# Side-chain replacements in a nanobody against a bacterial VOC domain-containing protein

Target, a bacterial VOC domain-containing protein: MAGVTGIGGVFFKSEDPIALRNWYKEKLGIDSDEYGKVFLWNSVKQPGIGRTIWAPFKEETTYFEPSQKQFMINFRVDDLVELAEELQLKGVEILAPILEESYGKFAHILDLEGNKIELWEPIGENILDLANEETS

Starting nanobody (VHH): QLQLVESGGGLVQAGGSMRLSCAASGTGTIEVMGWHRQAPGKQRELVARIIDGRTAYDDSVKGRFTISRDNTKNTVYLQMNSLKVEDTAVYYCAALVPHPKRPVAQLPYWGQGTQVTVSS

The two are predicted to dock like this:
């Protein structure tokens, strides 16, 4: 059974991403680079390390289109091809063919209110996963 | 572009110590690095990794191996103490580097490997 396993990314538009990232570094200690900040977590439901990317984007980005919202959520999924098939049976349109790359599979949908959602099945992340990492 | 260069392998007697180094050349900050090993006839396995300053180890090496990095974040080390014959393997440095267009994606890079041989 395919499903969402976590939040893979929180993306939002920013008038000045560099200045905003510097503000977060100074005020909240979030030291990011041009690709954002990686937050690490362990999932109760799935072994290994999960990652959530916090990333401001330039106001002019088209990555969120056709949504007009200021943000886009990326959900990590365990089997994107199977999930996409289930979504289509439930009447959810997959906006473009699933992108299958060596680094992951990606699909996009619109939710009930027109928010764009990116669905992401990671590939290659497990090369650095250890299930019992946190205790030492 | 990104290149990972291992050094420090060789022959060591059981009970001895050895330090492996992995220098990353290229661009940017690399926060996610680790060491794998592949013993003869076995699958490649993760030995140790360091992500944003946090370390983790396979149970077979815990307490004997220490992964660390220098202040520049471009070189990682694997200090191997109390070496055993079963630690004999080719050791590979690995890194995950962000994809330039898809922020959640991480691209894996591997070094060429360095042989560690532990004699009895």
């Amino acid at each position: 059974m395919a499903g969402v396993t976590g939040i893979g990314g929180v993306f939002f538009k920013s008038e000045d991403p560099i200045a905003l990232r510097n503000w977060y570094k100074e005020k909240l200690g979030i030291d990011s680079d041009e690709y954002g900040k990686v937050f690490l977590w362990n999932s109760v439901k799935q072994p290994g390390i999960g990652r959530t990317i916090w990333a401001p984007f330039k106001e002019e980005t088209t990555y969120f289109e056709p949504s007009q919202k200021q943000f886009m959520i990326n959900f990590r999924v365990d089997d994107l091809v199977e999930l996409a098939e289930e979504l289509q049976l439930k009447g959810v349109e997959i906006l473009a063919p699933i992108l299958e790359e060596s680094y992951g599979k990606f699909a996009h949908i619109l939710d009930l209110e027109g928010n764009k959602i990116e669905l992401w099945e990671p590939i290659g992340e497990n090369i650095l996963d250890l299930a019992n990492e946190e205790t030492s | 572009q990104l290149q990972l260069v291992e050094s420090g392998g060789g022959l060591v007697q059981a009970g001895g110590s050895m330090r492996l180094s992995c220098a990353a050349s290229g661009t940017g900050t690399i926060e996610v690095m680790g060491w794998h090993r592949q013993a003869p006839g076995k699958q490649r396995e993760l030995v140790a990794r360091i992500i944003d300053g946090r370390t983790a180890y396979d149970d077979s090496v815990k307490g004997r191996f220490t992964i660390s990095r220098d202040n520049t974040k471009n070189t990682v080390y694997l200090q191997m103490n109390s070496l055993k014959v079963e630690d004999t393997a080719v050791y590979y440095c690995a890194a995950l580097v962000p994809h330039p267009k898809r922020p959640v994606a991480q691209l894996p890079y591997w070094g060429q490997g360095t042989q560690v041989t532990v004699s009895s």

The site had two main parts. Binder CDR3 reached into a largely aromatic patch built from target strand residues F11, I53, F57, F106 and W120, bordered by loop residues Y35 and Y103. CDR2 and several framework residues held the target's C-terminal tail, where hydrophobic I127, L128 and L130 lay among acidic side chains.

All structures and binding effects here were calculated, and experiments would be needed to confirm them. Each step applied script-chosen replacements to the best design so far, called the template. Residues are numbered sequentially along each chain, without an antibody numbering scheme.

## CDR2 beside the tail

Step 1 made A56R in CDR2, where the alanine had rested against target L130 and E133. Bearing this replacement, the binder was predicted to bind the target more strongly, and it became the template. The arginine formed a salt bridge with target D129 and a hydrogen bond to the backbone of N132, so a long, positive side chain probably suited the acidic tail. Contacts also shifted elsewhere: binder E31 gained a salt bridge with target R51, while binder D52 lost one with target K37.

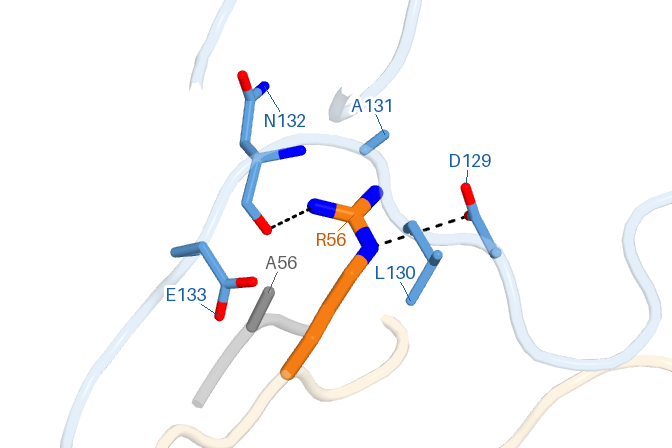
A56R beside target D129, L130, N132 and E133, with the old side chain in gray, the new one in orange and target residues in blue. Here and below, any dashes link polar atoms that lie close in one sampled model; the discussion ignores those that don't recur across predictions.

## CDR1 and CDR3 around the aromatic patch

Step 2 combined T29R in CDR1 with P103L in CDR3. The threonine had only grazed target D33 and Y35, and the proline had sat against target F11 and F57. Carrying both, the design was predicted to be a stronger binder than the template, and both were kept. Binder R29 lay against target D33 and Y35 and formed a salt bridge with D33, while binder L103 contacted target Y35 and F57. Charge pairing and hydrophobic packing were both plausible contributors, but this step could not separate them.

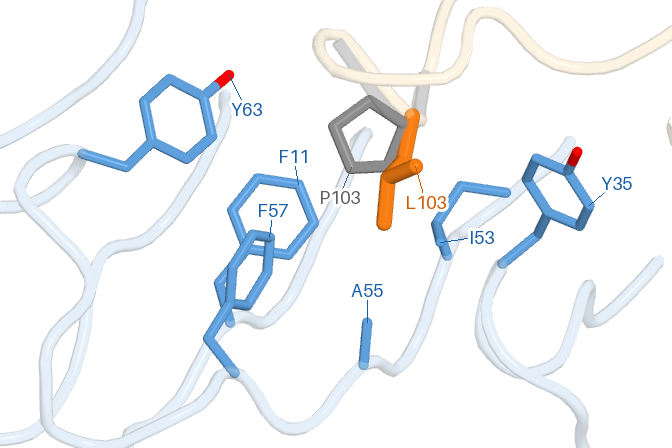
P103L among target F11, Y35 and F57.

Step 3 tried R102K in CDR3, where the arginine had touched target Y103 and F106 and paired with E118. Relative to the template, the computed affinity was neither raised nor lowered, so arginine stayed. Lysine preserved those interactions and also reached target Y63, suggesting that the site had no special need for arginine's guanidinium group.

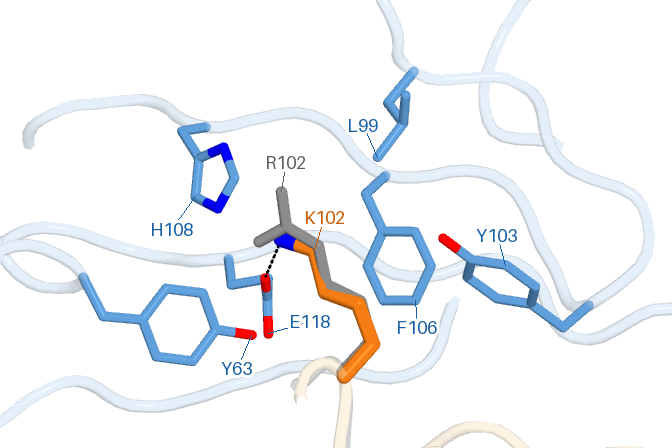
R102K near target Y63, Y103, F106 and E118.

## The CDR2 arginines facing the tail

Step 4 reversed a charge with R54E, at a residue that had only brushed target L40, N42, I49 and E134. The binder ended up with about the same predicted binding as before, and the template was unchanged. The glutamate found no steady partner, and binder R49 and R56 lost polar contacts with target D129, while binder L46 gained contact with target L130. Position 54 was probably too loosely engaged for its charge to matter much.

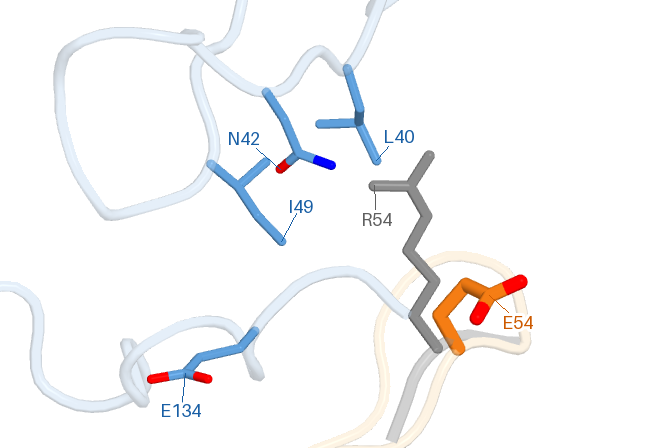
R54E with target L40, N42, I49 and E134.

Step 5 made R56K. In this template, the arginine had formed salt bridges with target D129 and E133, and had met E134 through packing and a backbone hydrogen bond. Next to the template, the variant was modelled to bind equally well, and it was not adopted. Of those partners, lysine retained only D129, salt bridge included. A positive charge within reach of that aspartate may have been the useful feature.

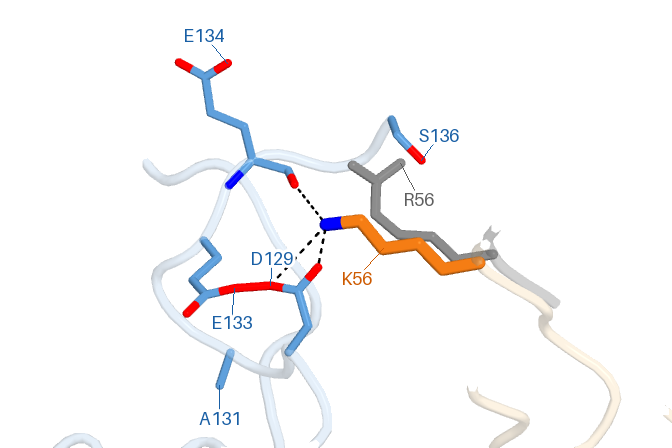
R56K alongside target D129, E133 and E134.

## The D33 loop and the rim of the patch

Step 6 paired R29T with R102H. Binder R29 had engaged target D33 and Y35, and binder R102 had engaged target Y103, F106 and E118. For predicted binding, the pair was severely detrimental, and it was discarded. The binder could no longer be placed reliably on the target, so no new contacts could be read. Losing the charged partners of D33 and E118 together was a possible cause, though neither replacement could be blamed alone.

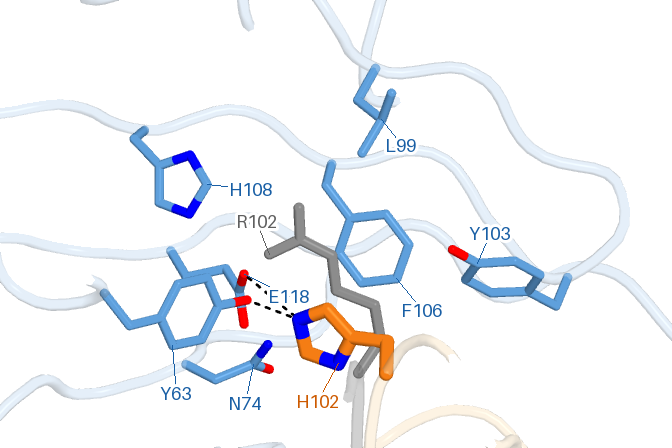
R102H with target Y103, F106, H108 and E118.

Step 7 made R29G alone, at the same arginine beside target D33 and Y35. Bearing glycine, the binder was predicted to bind much less strongly, so R29 stayed. Glycine made only faint contact with those residues, and binder H36 also lost its packing against target I127. The likely cost was the missing salt bridge and side-chain surface, perhaps compounded by a more flexible CDR1.

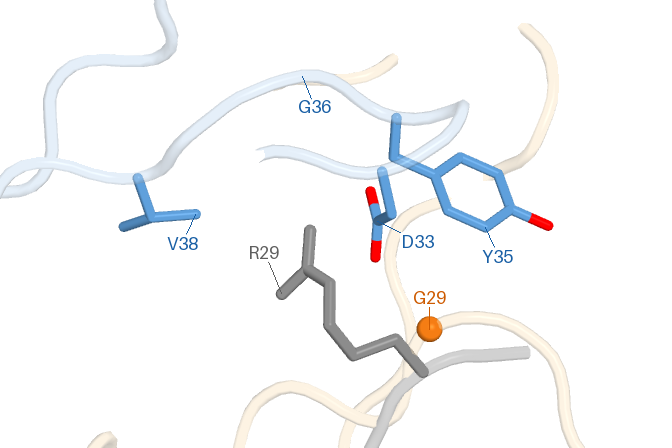
R29G next to target D33, Y35, G36 and V38.

Step 8 made Q106L in CDR3, where the glutamine had leaned on target R51. Carrying leucine, the design was expected to be a stronger binder than the template, and it took over that role. Binder L106 touched both R51 and E125 of the target, and binder R49 and I51 gained contact with target L130. Charged residues have nonpolar stretches in their side chains, and leucine probably packed against these better than glutamine had.

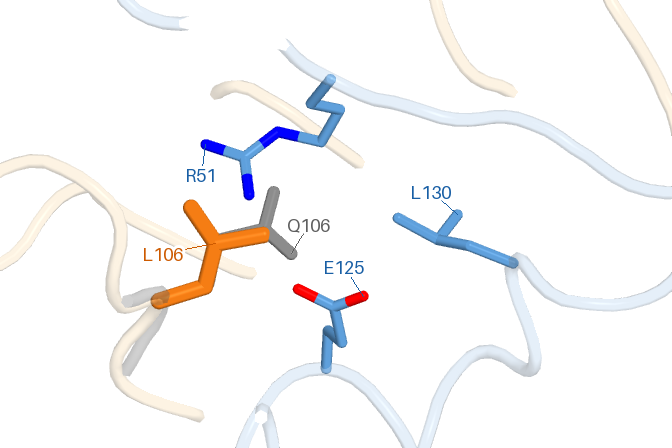
Q106L near target R51, E125 and L130.

## The surface around target L128

Step 9 combined R49A in CDR2 with H99L in CDR3. The arginine had hydrogen-bonded to the backbone of target L128 and N132 and lain against L128 and L130, while the histidine had touched target Y103. Relative to the template, the computed affinity was lowered, and the pair was dropped. The new leucine still met target Y103, but the alanine merely grazed target I127. That pointed toward the lost arginine contacts, although H99L could also have contributed.

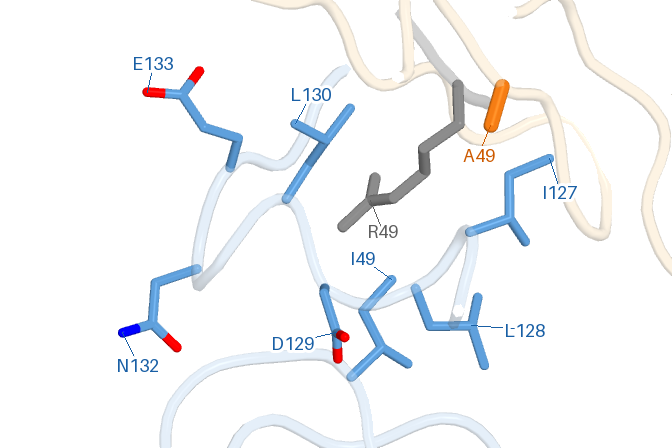
R49A facing target I127, L128, L130 and N132.

Step 10 tried G34Y in CDR1, where the glycine had scarcely reached target L128. The binder ended up binding worse in the prediction, so glycine remained. Tyrosine made no better contact with L128, and binder V32, H36 and L46 all lost interactions with the tail, including the hydrogen bond from H36 to the backbone of target I127. The bulky ring may have nudged the tail out of place.

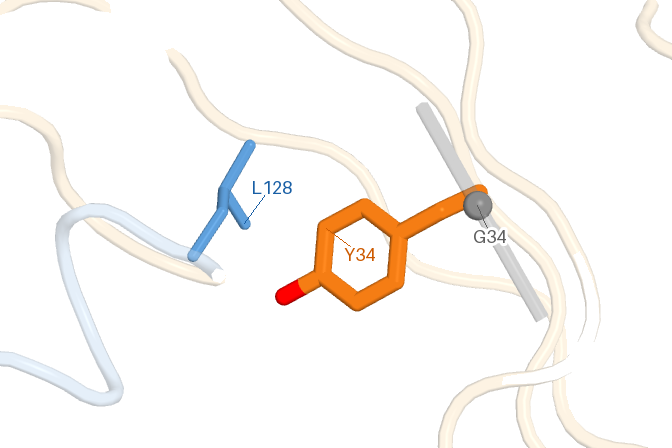
G34Y beside target L128.

## CDR1 at the D33 loop

Step 11 made R29F, replacing the arginine that had contacted target Y35 and paired with D33. Next to the template, this variant was predicted to bind worse, and it was set aside. Phenylalanine only skimmed target D33 and did not settle against Y35. Together with the glycine result, this suggested that bulk could not stand in for a flexible, positively charged side chain.

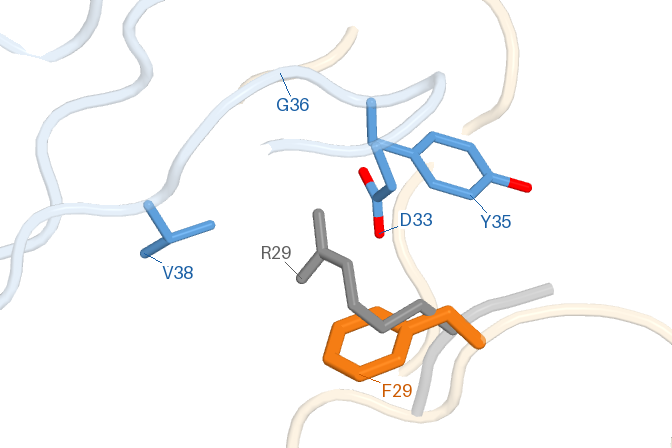
R29F by target D33, Y35, G36 and V38.

## CDR2 along the tail's backbone

Step 12 combined R49Q and R56N. Binder R49 had held target L128, L130 and N132, and binder R56 had paired with target D129 and touched N132. For modelled binding, the combination was detrimental, and both arginines were retained. The glutamine hardly reached target L128, the asparagine made only glancing contacts, and binder V32 and I51 lost target L130. The shorter, neutral amides probably lacked the reach or charge to hold the tail, but their separate costs were unknown.

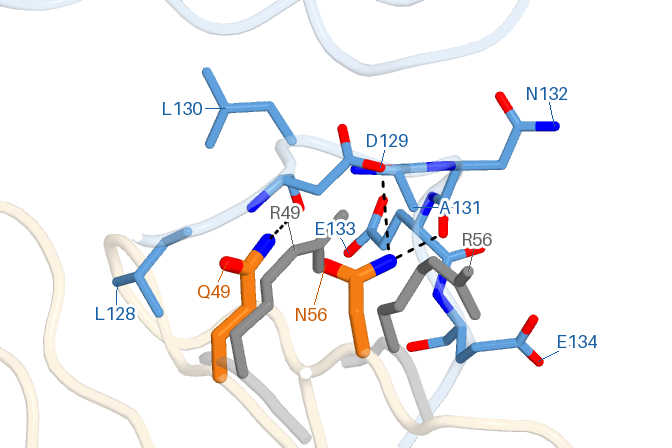
R49Q and R56N along target residues L128 to E134.

Step 13 made T55N, at a residue whose backbone had hydrogen-bonded to the backbone of target E134. Bearing asparagine, the binder was predicted to bind with unchanged strength, and threonine stayed. The new residue had no persistent target contact, which suggested that this bond near the tail's end contributed little.

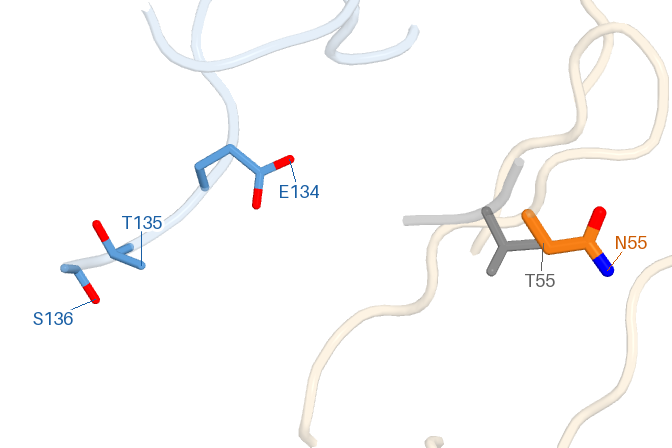
T55N near target E134, T135 and S136.

## CDR3 within the aromatic patch

Step 14 paired V104F with P108D. The valine had nestled among target G8, I53, N74, F106 and W120, with a backbone hydrogen bond to target R51, and the proline had rested on target I127. Carrying both replacements, the design was predicted to be a far weaker binder than the template and was rejected. No reliable bound arrangement emerged. Phenylalanine may have overfilled the pocket, or aspartate may have put a charge against a hydrophobic surface while removing proline's restraint on the loop.

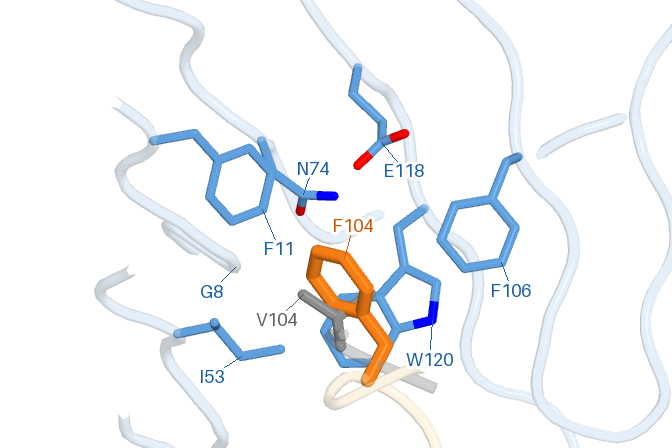
V104F among target G8, I53, N74, F106 and W120.

Step 15 tried R102W, where the arginine had contacted target Y63, Y103 and F106 and paired with E118. Relative to the template, the expected affinity neither rose nor fell, so arginine was kept. Tryptophan gave up the salt bridge, retained the aromatic neighbours and added target L99 and H108. Broader packing seemed to compensate for the lost charge pair.

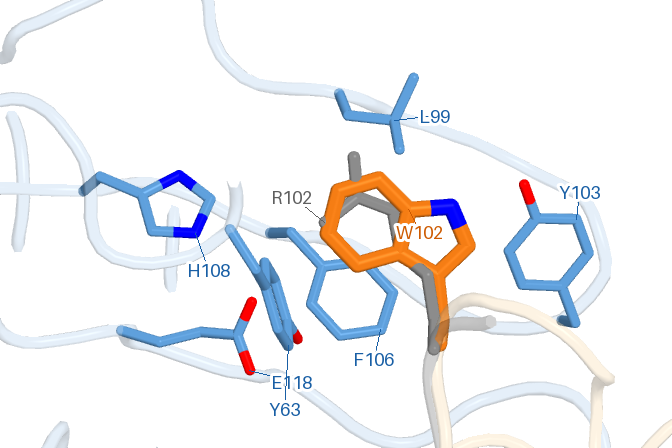
R102W with target Y63, L99, Y103, F106, H108 and E118.

## The base of CDR2

Step 16 made R49I alone. The arginine had lain against target L128 and L130 and bonded to the backbone of L128 and N132. The binder ended up with poorer predicted binding, and the template stood. Isoleucine still touched target L128, but its side chain could not donate hydrogen bonds, and binder V32 and I51 again lost target L130. Arginine probably helped position the tail for its neighbours.

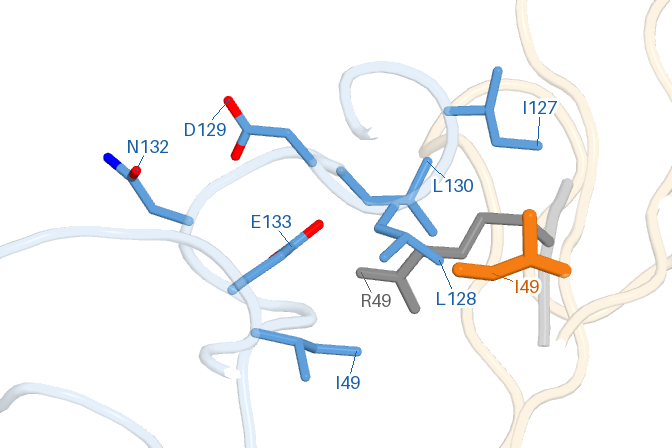
R49I opposite target L128, L130 and N132.

## The whole interface

The best design carried T29R, A56R, P103L and Q106L. It was predicted to bind far better than the starting nanobody, with a confidently modelled interface.

Final sequence: QLQLVESGGGLVQAGGSMRLSCAASGTGRIEVMGWHRQAPGKQRELVARIIDGRTRYDDSVKGRFTISRDNTKNTVYLQMNSLKVEDTAVYYCAALVPHPKRLVALLPYWGQGTQVTVSS

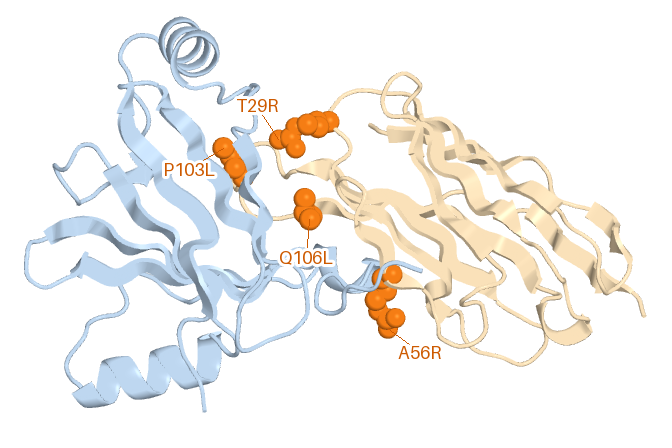
The final complex, with the target in pale blue, the binder in pale orange and the side chains that differ from the start as orange spheres.

At the aromatic patch, the predictions favored a largely hydrophobic CDR3, with binder V104 in the pocket by target W120 and leucine at binder position 106 against target R51 and E125. Binder L103 fitted this picture but was never tested alone. Binder position 102 accepted either a long positive side chain or tryptophan.

At the acidic loop and tail, they favored arginine at binder position 29 for target D33, arginine or lysine at 56 for target D129, and arginine at 49 for the tail's backbone. Binder H36, L46, L96, P108 and W110 lined the seat for target I127 and L128, while binder positions 54 and 55 tolerated the replacements tried.

The predictions argued against glycine or phenylalanine at binder position 29, isoleucine at 49, and a bulky ring in place of G34. They also disfavored R49A with H99L and R49Q with R56N, and strongly disfavored R29T with R102H and V104F with P108D. Overall, they favored aliphatic side chains fitted to the patch, long positive ones reaching the acidic loop and tail, and room for target L128.